A binding site that mixes hydrophobic side chains, histidines, basic residues and exposed backbone poses a problem of matching: a binder must cover the nonpolar surface without burying polar groups that have no partner. Such a site spans helices, strands and loops of a DinB-like domain-containing protein from Arcticibacter, and the binder examined here is a nanobody. Every structure described is a model, and every gain, loss or absence of change is estimated by computation, not measured.

The target sequence, which may be one domain of the protein, is: MEKTFYTIKITRENFLKLISDLSIESLNEIPAGFKNNIIWNLGHIIASQQIICYEFTGNTPLIESQQISNYRNGTKPENFINSDELEVMKSNLLSTIDRTEIDLRNDLFEAFKPKLLQFGLKLENVKDAINYVPIHDAIHLGYSLALKRMINH

The starting nanobody is: QVQLQESGGGLVQAGGSLRLSCAASGRTDGVRIMGWYRQAPGKERELVATILDTGIIDYADSVRGRFTIARDNAKNTVYLQMNSLNPEDTAVYYCNADRFEGFDGIGNEYWGQGTQVTVSS

This is the structural model for those sequences.
């Protein structure tokens, strides 16, 4: 799993680079034709990883339940996110992955609820879920690049 | 926001067949995965079969070759044809659906109330 965790962290560091030259106002903007913003995509990849690694194994997520409720599939930006809130999210982006790697090594993930994803990929164990994380992160990184292009347009 | 209604359960002798149905109603746009789970007394709920709106199917090993899942996308209904039933298939069978917003691998899960299947020896 070391390469998978390395890939996740690199992708998430690139997400941090993407946002590093944008103002908090730009990060909250929903451009014409879009239903969310860059901050939502940041929160969404954090929440989704916690769902498939922790909730699907019967474990308590590392983030507040409200953060999962605010950012899971089917949600949208409801409130302006300030710089302090953004810094917490940026910290969680990497720390949750580091802690997931520790929790995997410590055999925290003893059970897994098998899941068929909408794209036809079956997750049968937590290692399958972890292998999906970089795919999901890359989808939302690409989406956020598109959002950034519209903001800079 | 999605409601699932199962039907078709009942009592059947070993070697027999049953066909379960589950109709989805409510906010069914975005219901792309439907399927069946079962829970025997004293056991954990386990996957039986799932089907995507594209026709991709997944079966548990214990039912492969005996059960067939099918889906009518126009009616938002999923069916489970259960053949060669044995007493170990006795369980409450639950319809399950995942609803998605947009292009994402993980959505939100909905469950039916369950229908009893009892297989006598």

Numbering runs sequentially along each chain, without an antibody scheme. Substitutions are always in the nanobody, and each mutant is compared with its parent, the best design up to that point.

At the outset, CDR3 supplies most of the interface. Its D104 hydrogen-bonds to target H44, N73 and H136, its I106 lies against target I52 and Y132, and its D98 and E109 pair with target lysines. All three CDRs meet at target Q118.

The mutant R32F/L52Y/G102A/G107N is far inferior by the score. In the parent, R32 of CDR1 hydrogen-bonds to target Q118, L52 of CDR2 rests on target L116 and Q118, and the two CDR3 glycines only graze the surface. Phenylalanine cannot donate that hydrogen bond, and the other substitutions add bulk. The mutant has no reliable docked model, however, so neither explanation can be checked.

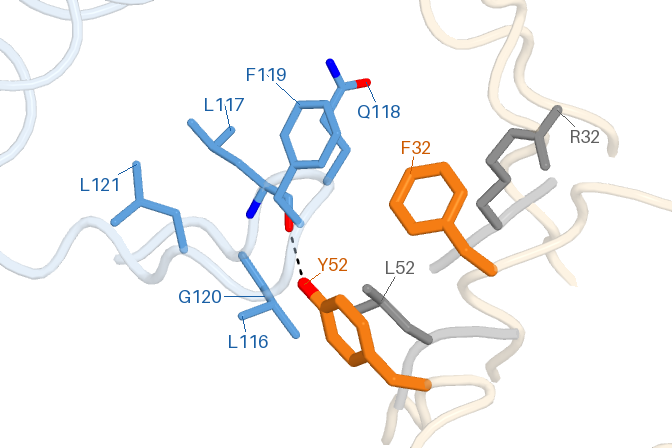
L52Y and R32F near target L116, Q118 and F119, with old side chains gray, new ones orange and target residues blue. In every panel, a dashed line is a polar contact in that particular model; the text counts only contacts that most of the models share.

N96T/F100Y/G107D, confined to CDR3, is predicted to be very harmful and cannot be placed with confidence. The parent's F100 lies on target Q118, N96 skirts target K115, and G107 skirts target R72 and N73. An aspartate near an arginine might seem favorable, but replacing glycine also restricts the backbone, which may matter more here.

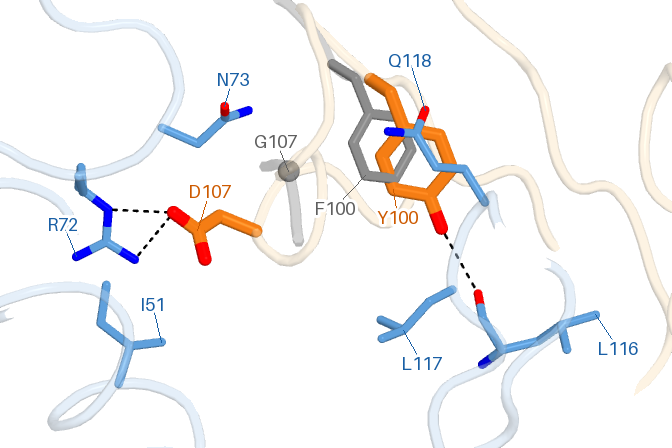
F100Y and G107D with target R72, N73 and Q118.

T50I/I56V/F103I/G105N is also much inferior, with its binding mode unresolved. T50 and I56 in CDR2 make only marginal contact. In CDR3, F103 packs against target F119, while the backbone of G105 hydrogen-bonds to target Q118 and Y132. Losing the aromatic pairing or disturbing that backbone are the more plausible causes.

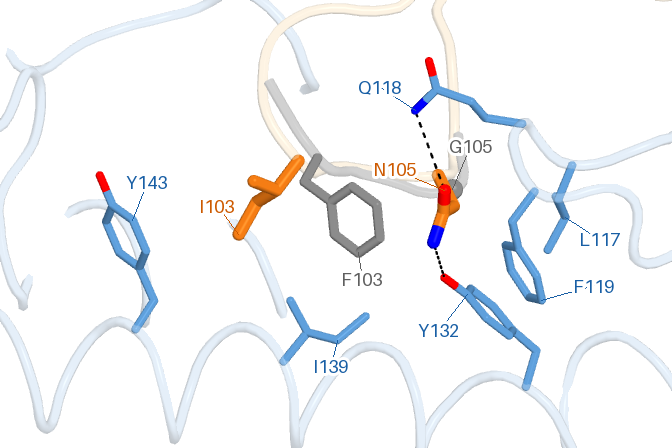
G105N and F103I with target Q118, F119 and Y132.

A large loss is predicted for F103D/G105P/I106L, for which no dependable complex emerges. Aspartate puts a charge in place of the ring that covers target F119, proline removes the backbone NH at position 105, and leucine reshapes the side chain that meets target I52 and Y132. Any of these could contribute.

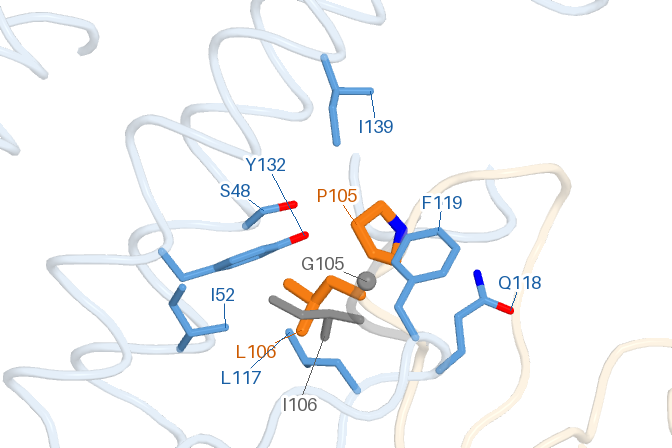
G105P and I106L with target I52, Q118 and Y132.

D53E/F103N/G105P likewise scores far below the parent and has no settled orientation. Because D53 in CDR2 has no persistent contact, suspicion falls on CDR3, where a polar amide replaces the partner of target F119 and proline again constrains a hydrogen-bonding backbone.

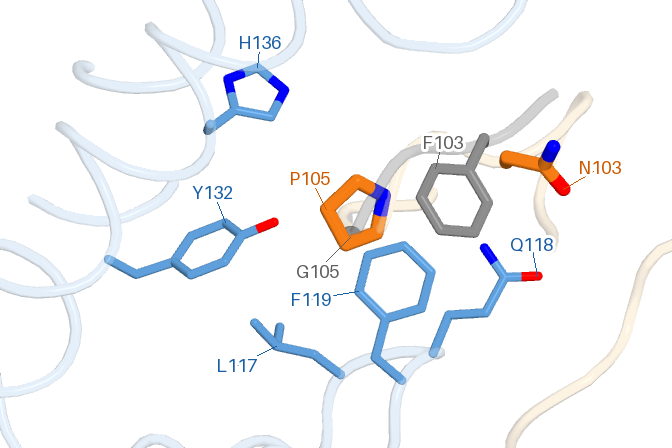
G105P and F103N with target Q118, F119 and Y132.

The single substitution D58Q is superior by the score. This CDR2 position gives up its salt bridge to target K122, but glutamine still packs against the lysine and now hydrogen-bonds to the backbone of target L116. Nearby, the backbone of nanobody I57 bonds to target K122 and framework L47 meets target P114, although L52 loses contact with target L116. A longer, neutral side chain appears to suit this strand better than a short acid does. D58Q becomes the parent.

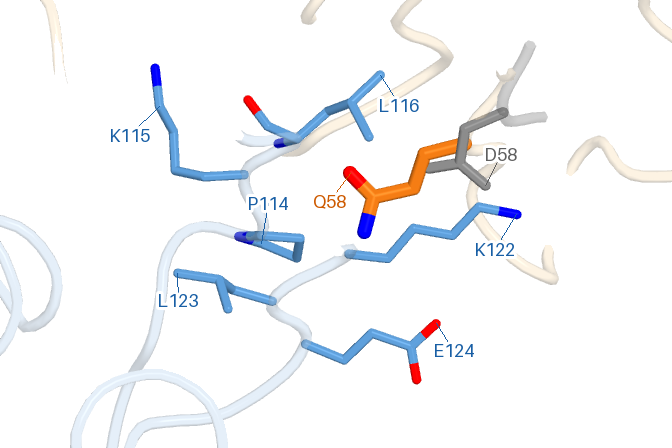
D58Q with target P114, L116 and K122.

On this background, I56V/R99F/N108Q/E109Q is predicted to be strongly harmful, and its placement is uncertain. I56 and R99 are peripheral, whereas N108 hydrogen-bonds to target R72 and the backbone of N73, and E109 forms salt bridges with target K113 and K115. Lengthening the amide and neutralizing the acid probably disrupt this polar part of the interface.

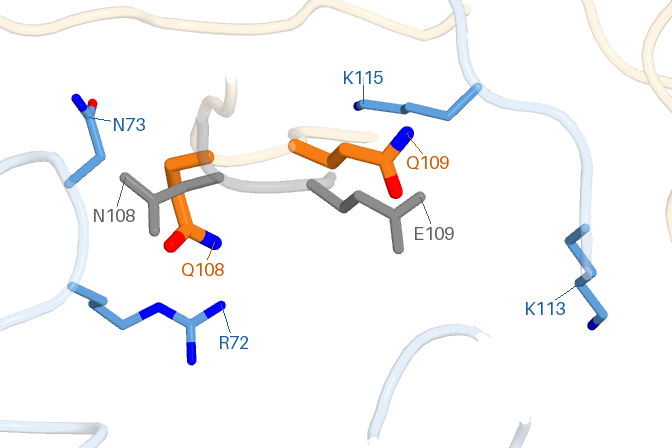
N108Q and E109Q with target R72, N73, K113 and K115.

L52S/E101Y/N108D proves far inferior and yields no trustworthy complex. Serine offers less surface to target Q118 than leucine does, and tyrosine adds bulk where E101 sits against target N73 and G74. Aspartate keeps the shape of N108 but lacks its amide donor, a possible requirement for bonding to the backbone of target N73.

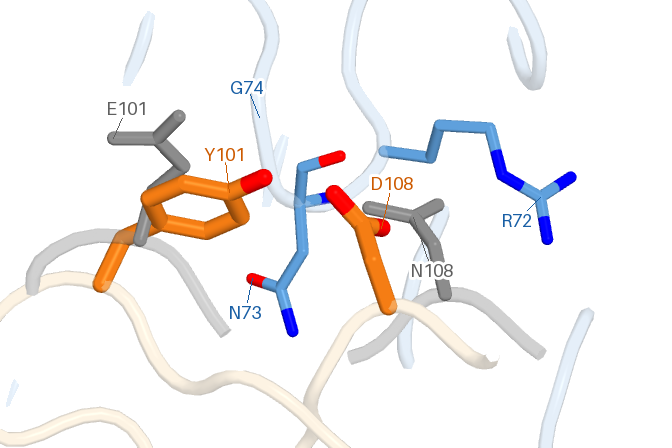
E101Y and N108D with target R72, N73 and G74.

For R32D/L52D/D104F/G107L the prediction is again severe harm, with no credible pose. Phenylalanine cannot reproduce the side-chain hydrogen bonds from D104 to target H44, N73 and H136. That is the most conspicuous loss, but the mutant also places acids beside target Q118 and a bulky residue beside target R72, so the cause is not isolated.

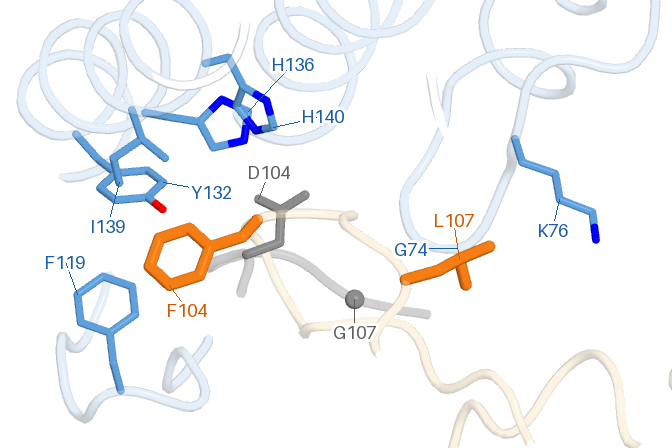
D104F and G107L with target G74, H136 and H140.

D98E is predicted to be helpful. Glutamate retains this CDR3 position's salt bridge to target K115, and the differences appear elsewhere: I106 gains contact with target F56, the backbone of G107 bonds to target R72, and framework Y37 leaves target K113. The extra methylene may let the loop settle more closely while preserving the ion pair. The substitution is carried forward.

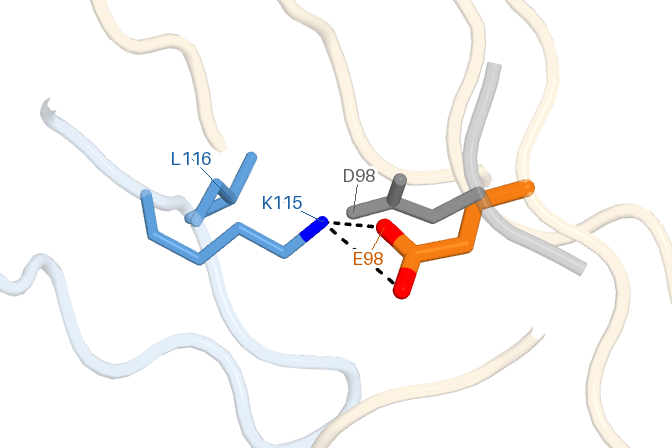
D98E with target K115 and L116.

I51V/L52N/F100L/G105F is superior to that parent. Where glycine offers only a backbone hydrogen bond to target Q118, F105 packs among target S48, I52, L117, Y132 and H136, and its backbone bonds to target K115. In CDR2, N52 touches target L116 and hydrogen-bonds to the backbone of Q118, while V51 remains marginal. L100 largely withdraws from target Q118, and R32 loses its hydrogen bond there. Nanobody I33 shifts from target L116 and L117 to Q118, and Y37 returns to target K113. Filling a mostly hydrophobic pocket is the likeliest source of the gain, though the substitutions are not tested separately. All four pass to the new parent.

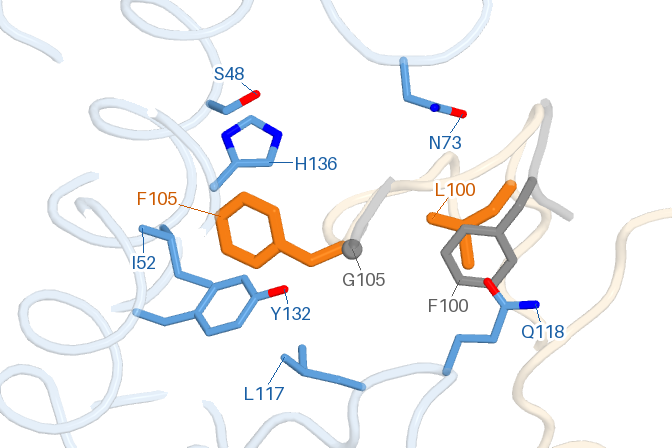
G105F and F100L with target S48, I52, L117, Q118, Y132 and H136.

T50L is predicted to be harmless, scoring about level with the parent. Leucine packs against target L116, which threonine scarcely reaches, but Q58 loses its hydrogen bond to the backbone of that residue. The two effects may cancel, and T50 is kept.

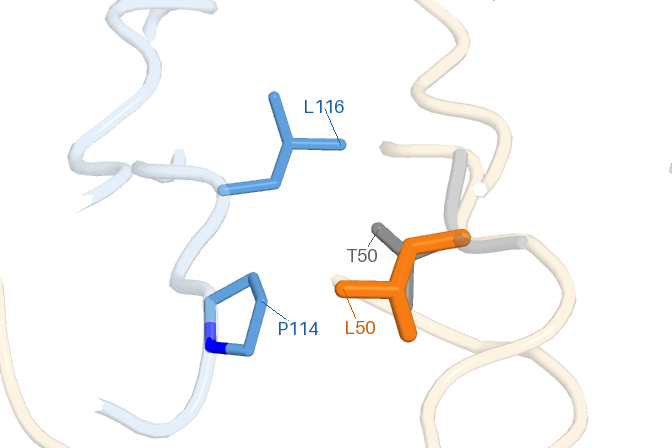
T50L with target P114 and L116.

F103D/I106L/G107P is markedly inferior, and its docking is unresolved. In the parent, F103 covers target F119 and I139, I106 fits against target S48, I51 and I52, and the backbone of G107 bonds to target R72. A charge on a nonpolar patch, altered branching and a rigid proline could each unseat this segment.

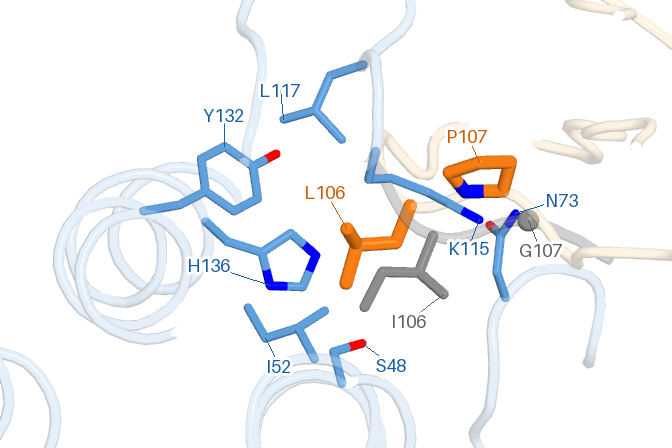
I106L and G107P with target S48, I52 and N73.

F105R alone is predicted to be very harmful. Arginine abandons the pocket formed by target S48, I52, L117, Y132 and H136, and instead packs against target Q118 and bonds to it through the backbone. The whole nanobody shifts, losing the contacts of Y37, N52 and E101 with target K113, L116 and N73, respectively. New contacts, including a salt bridge from framework E44 to target K113, do not compensate. This isolates the value of phenylalanine over arginine and suggests that the pocket disfavors a positive charge.

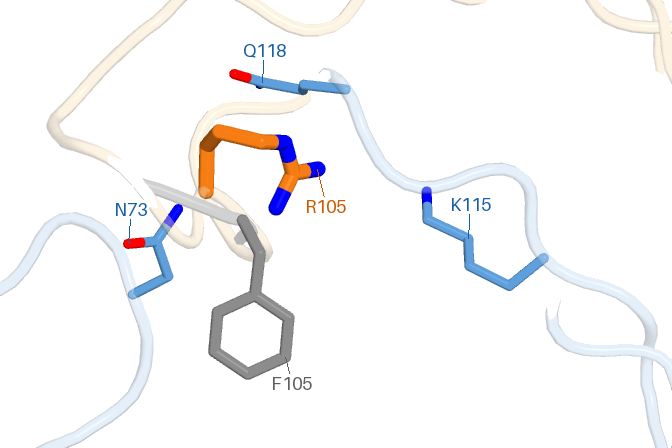
F105R with target N73, K115 and Q118, the old binder laid onto the new pose.

R32K/D53E/Q58Y is superior by the score. K32 keeps the packing on target Q118, and E53 makes no lasting contact. Y58 surrenders glutamine's interactions with target L116 but lies across target P114, K122 and E124, plausibly because a flat ring suits proline and the aliphatic parts of long side chains. The backbones of G102 and D104 gain hydrogen bonds to target Q118, I33 moves from target Q118 to L116, and N52 leaves target L116. Tyrosine cannot be given sole credit, and the three substitutions are adopted together.

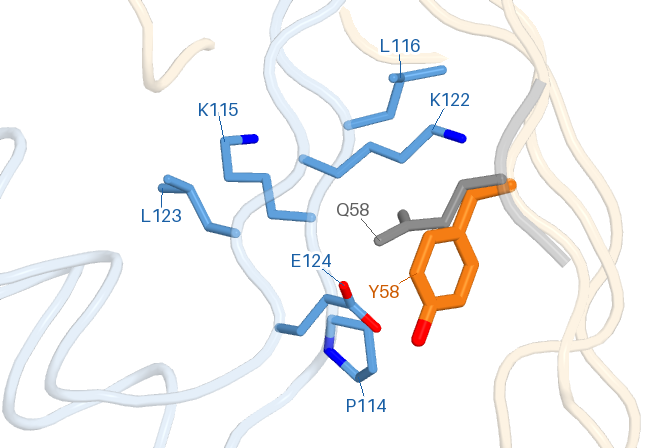
Q58Y with target P114, K122 and E124.

I56P/E101R/F103D/F105Q falls far below this parent and has no convincing docked model. Proline replaces the residue resting on target G120, and arginine reverses the charge beside target N73 and G74. The other substitutions remove the rings that engage target F119 and the pocket by Y132, probably a heavy cost.

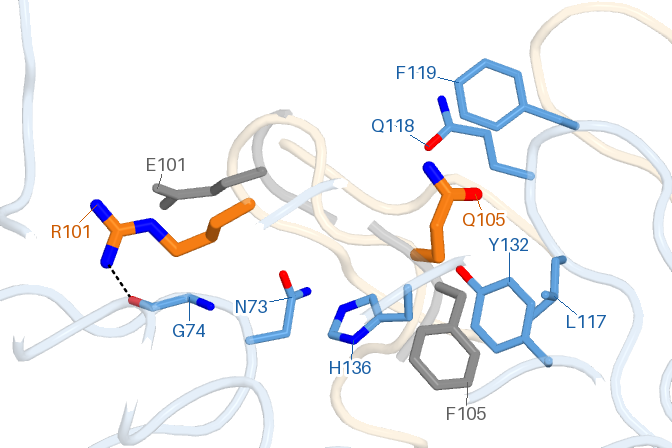
F105Q and E101R with target N73, G74, L117, Y132 and H136.

The best design overall therefore carries R32K/I51V/L52N/D53E/D58Y/D98E/F100L/G105F. It is far superior to the starting nanobody by the score, and its interface is modelled with confidence.

Its sequence is: QVQLQESGGGLVQAGGSLRLSCAASGRTDGVKIMGWYRQAPGKERELVATVNETGIIYYADSVRGRFTIARDNAKNTVYLQMNSLNPEDTAVYYCNAERLEGFDFIGNEYWGQGTQVTVSS

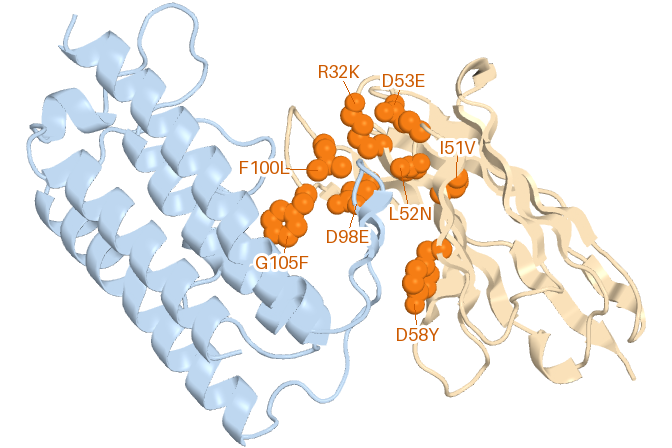
The whole final complex, with the target pale blue, the nanobody pale orange and side chains that differ from the start as orange spheres.

The predictions favor a CDR3 that places nonpolar and polar groups side by side. Phenylalanine at nanobody position 105 fills the pocket beside target I52 and Y132, F103 covers target F119, and I106 meets target S48, I51 and I52. A small acid at 104 engages target H44, N73 and H136, an amide at 108 engages target R72 and N73, and glutamates at 98 and 109 pair with target K115 and K113. In CDR2, the better designs have asparagine at 52, bonded to the backbone of target Q118, and a larger neutral residue at 58, lying along target K122.

The clearest thing to avoid is arginine at 105. Proline or polar amides there, and replacements of F103, D104, G107 or N108, also occur only in much inferior mutants. These always accompany other substitutions, so the predictions support conserving those residues without establishing that each is indispensable.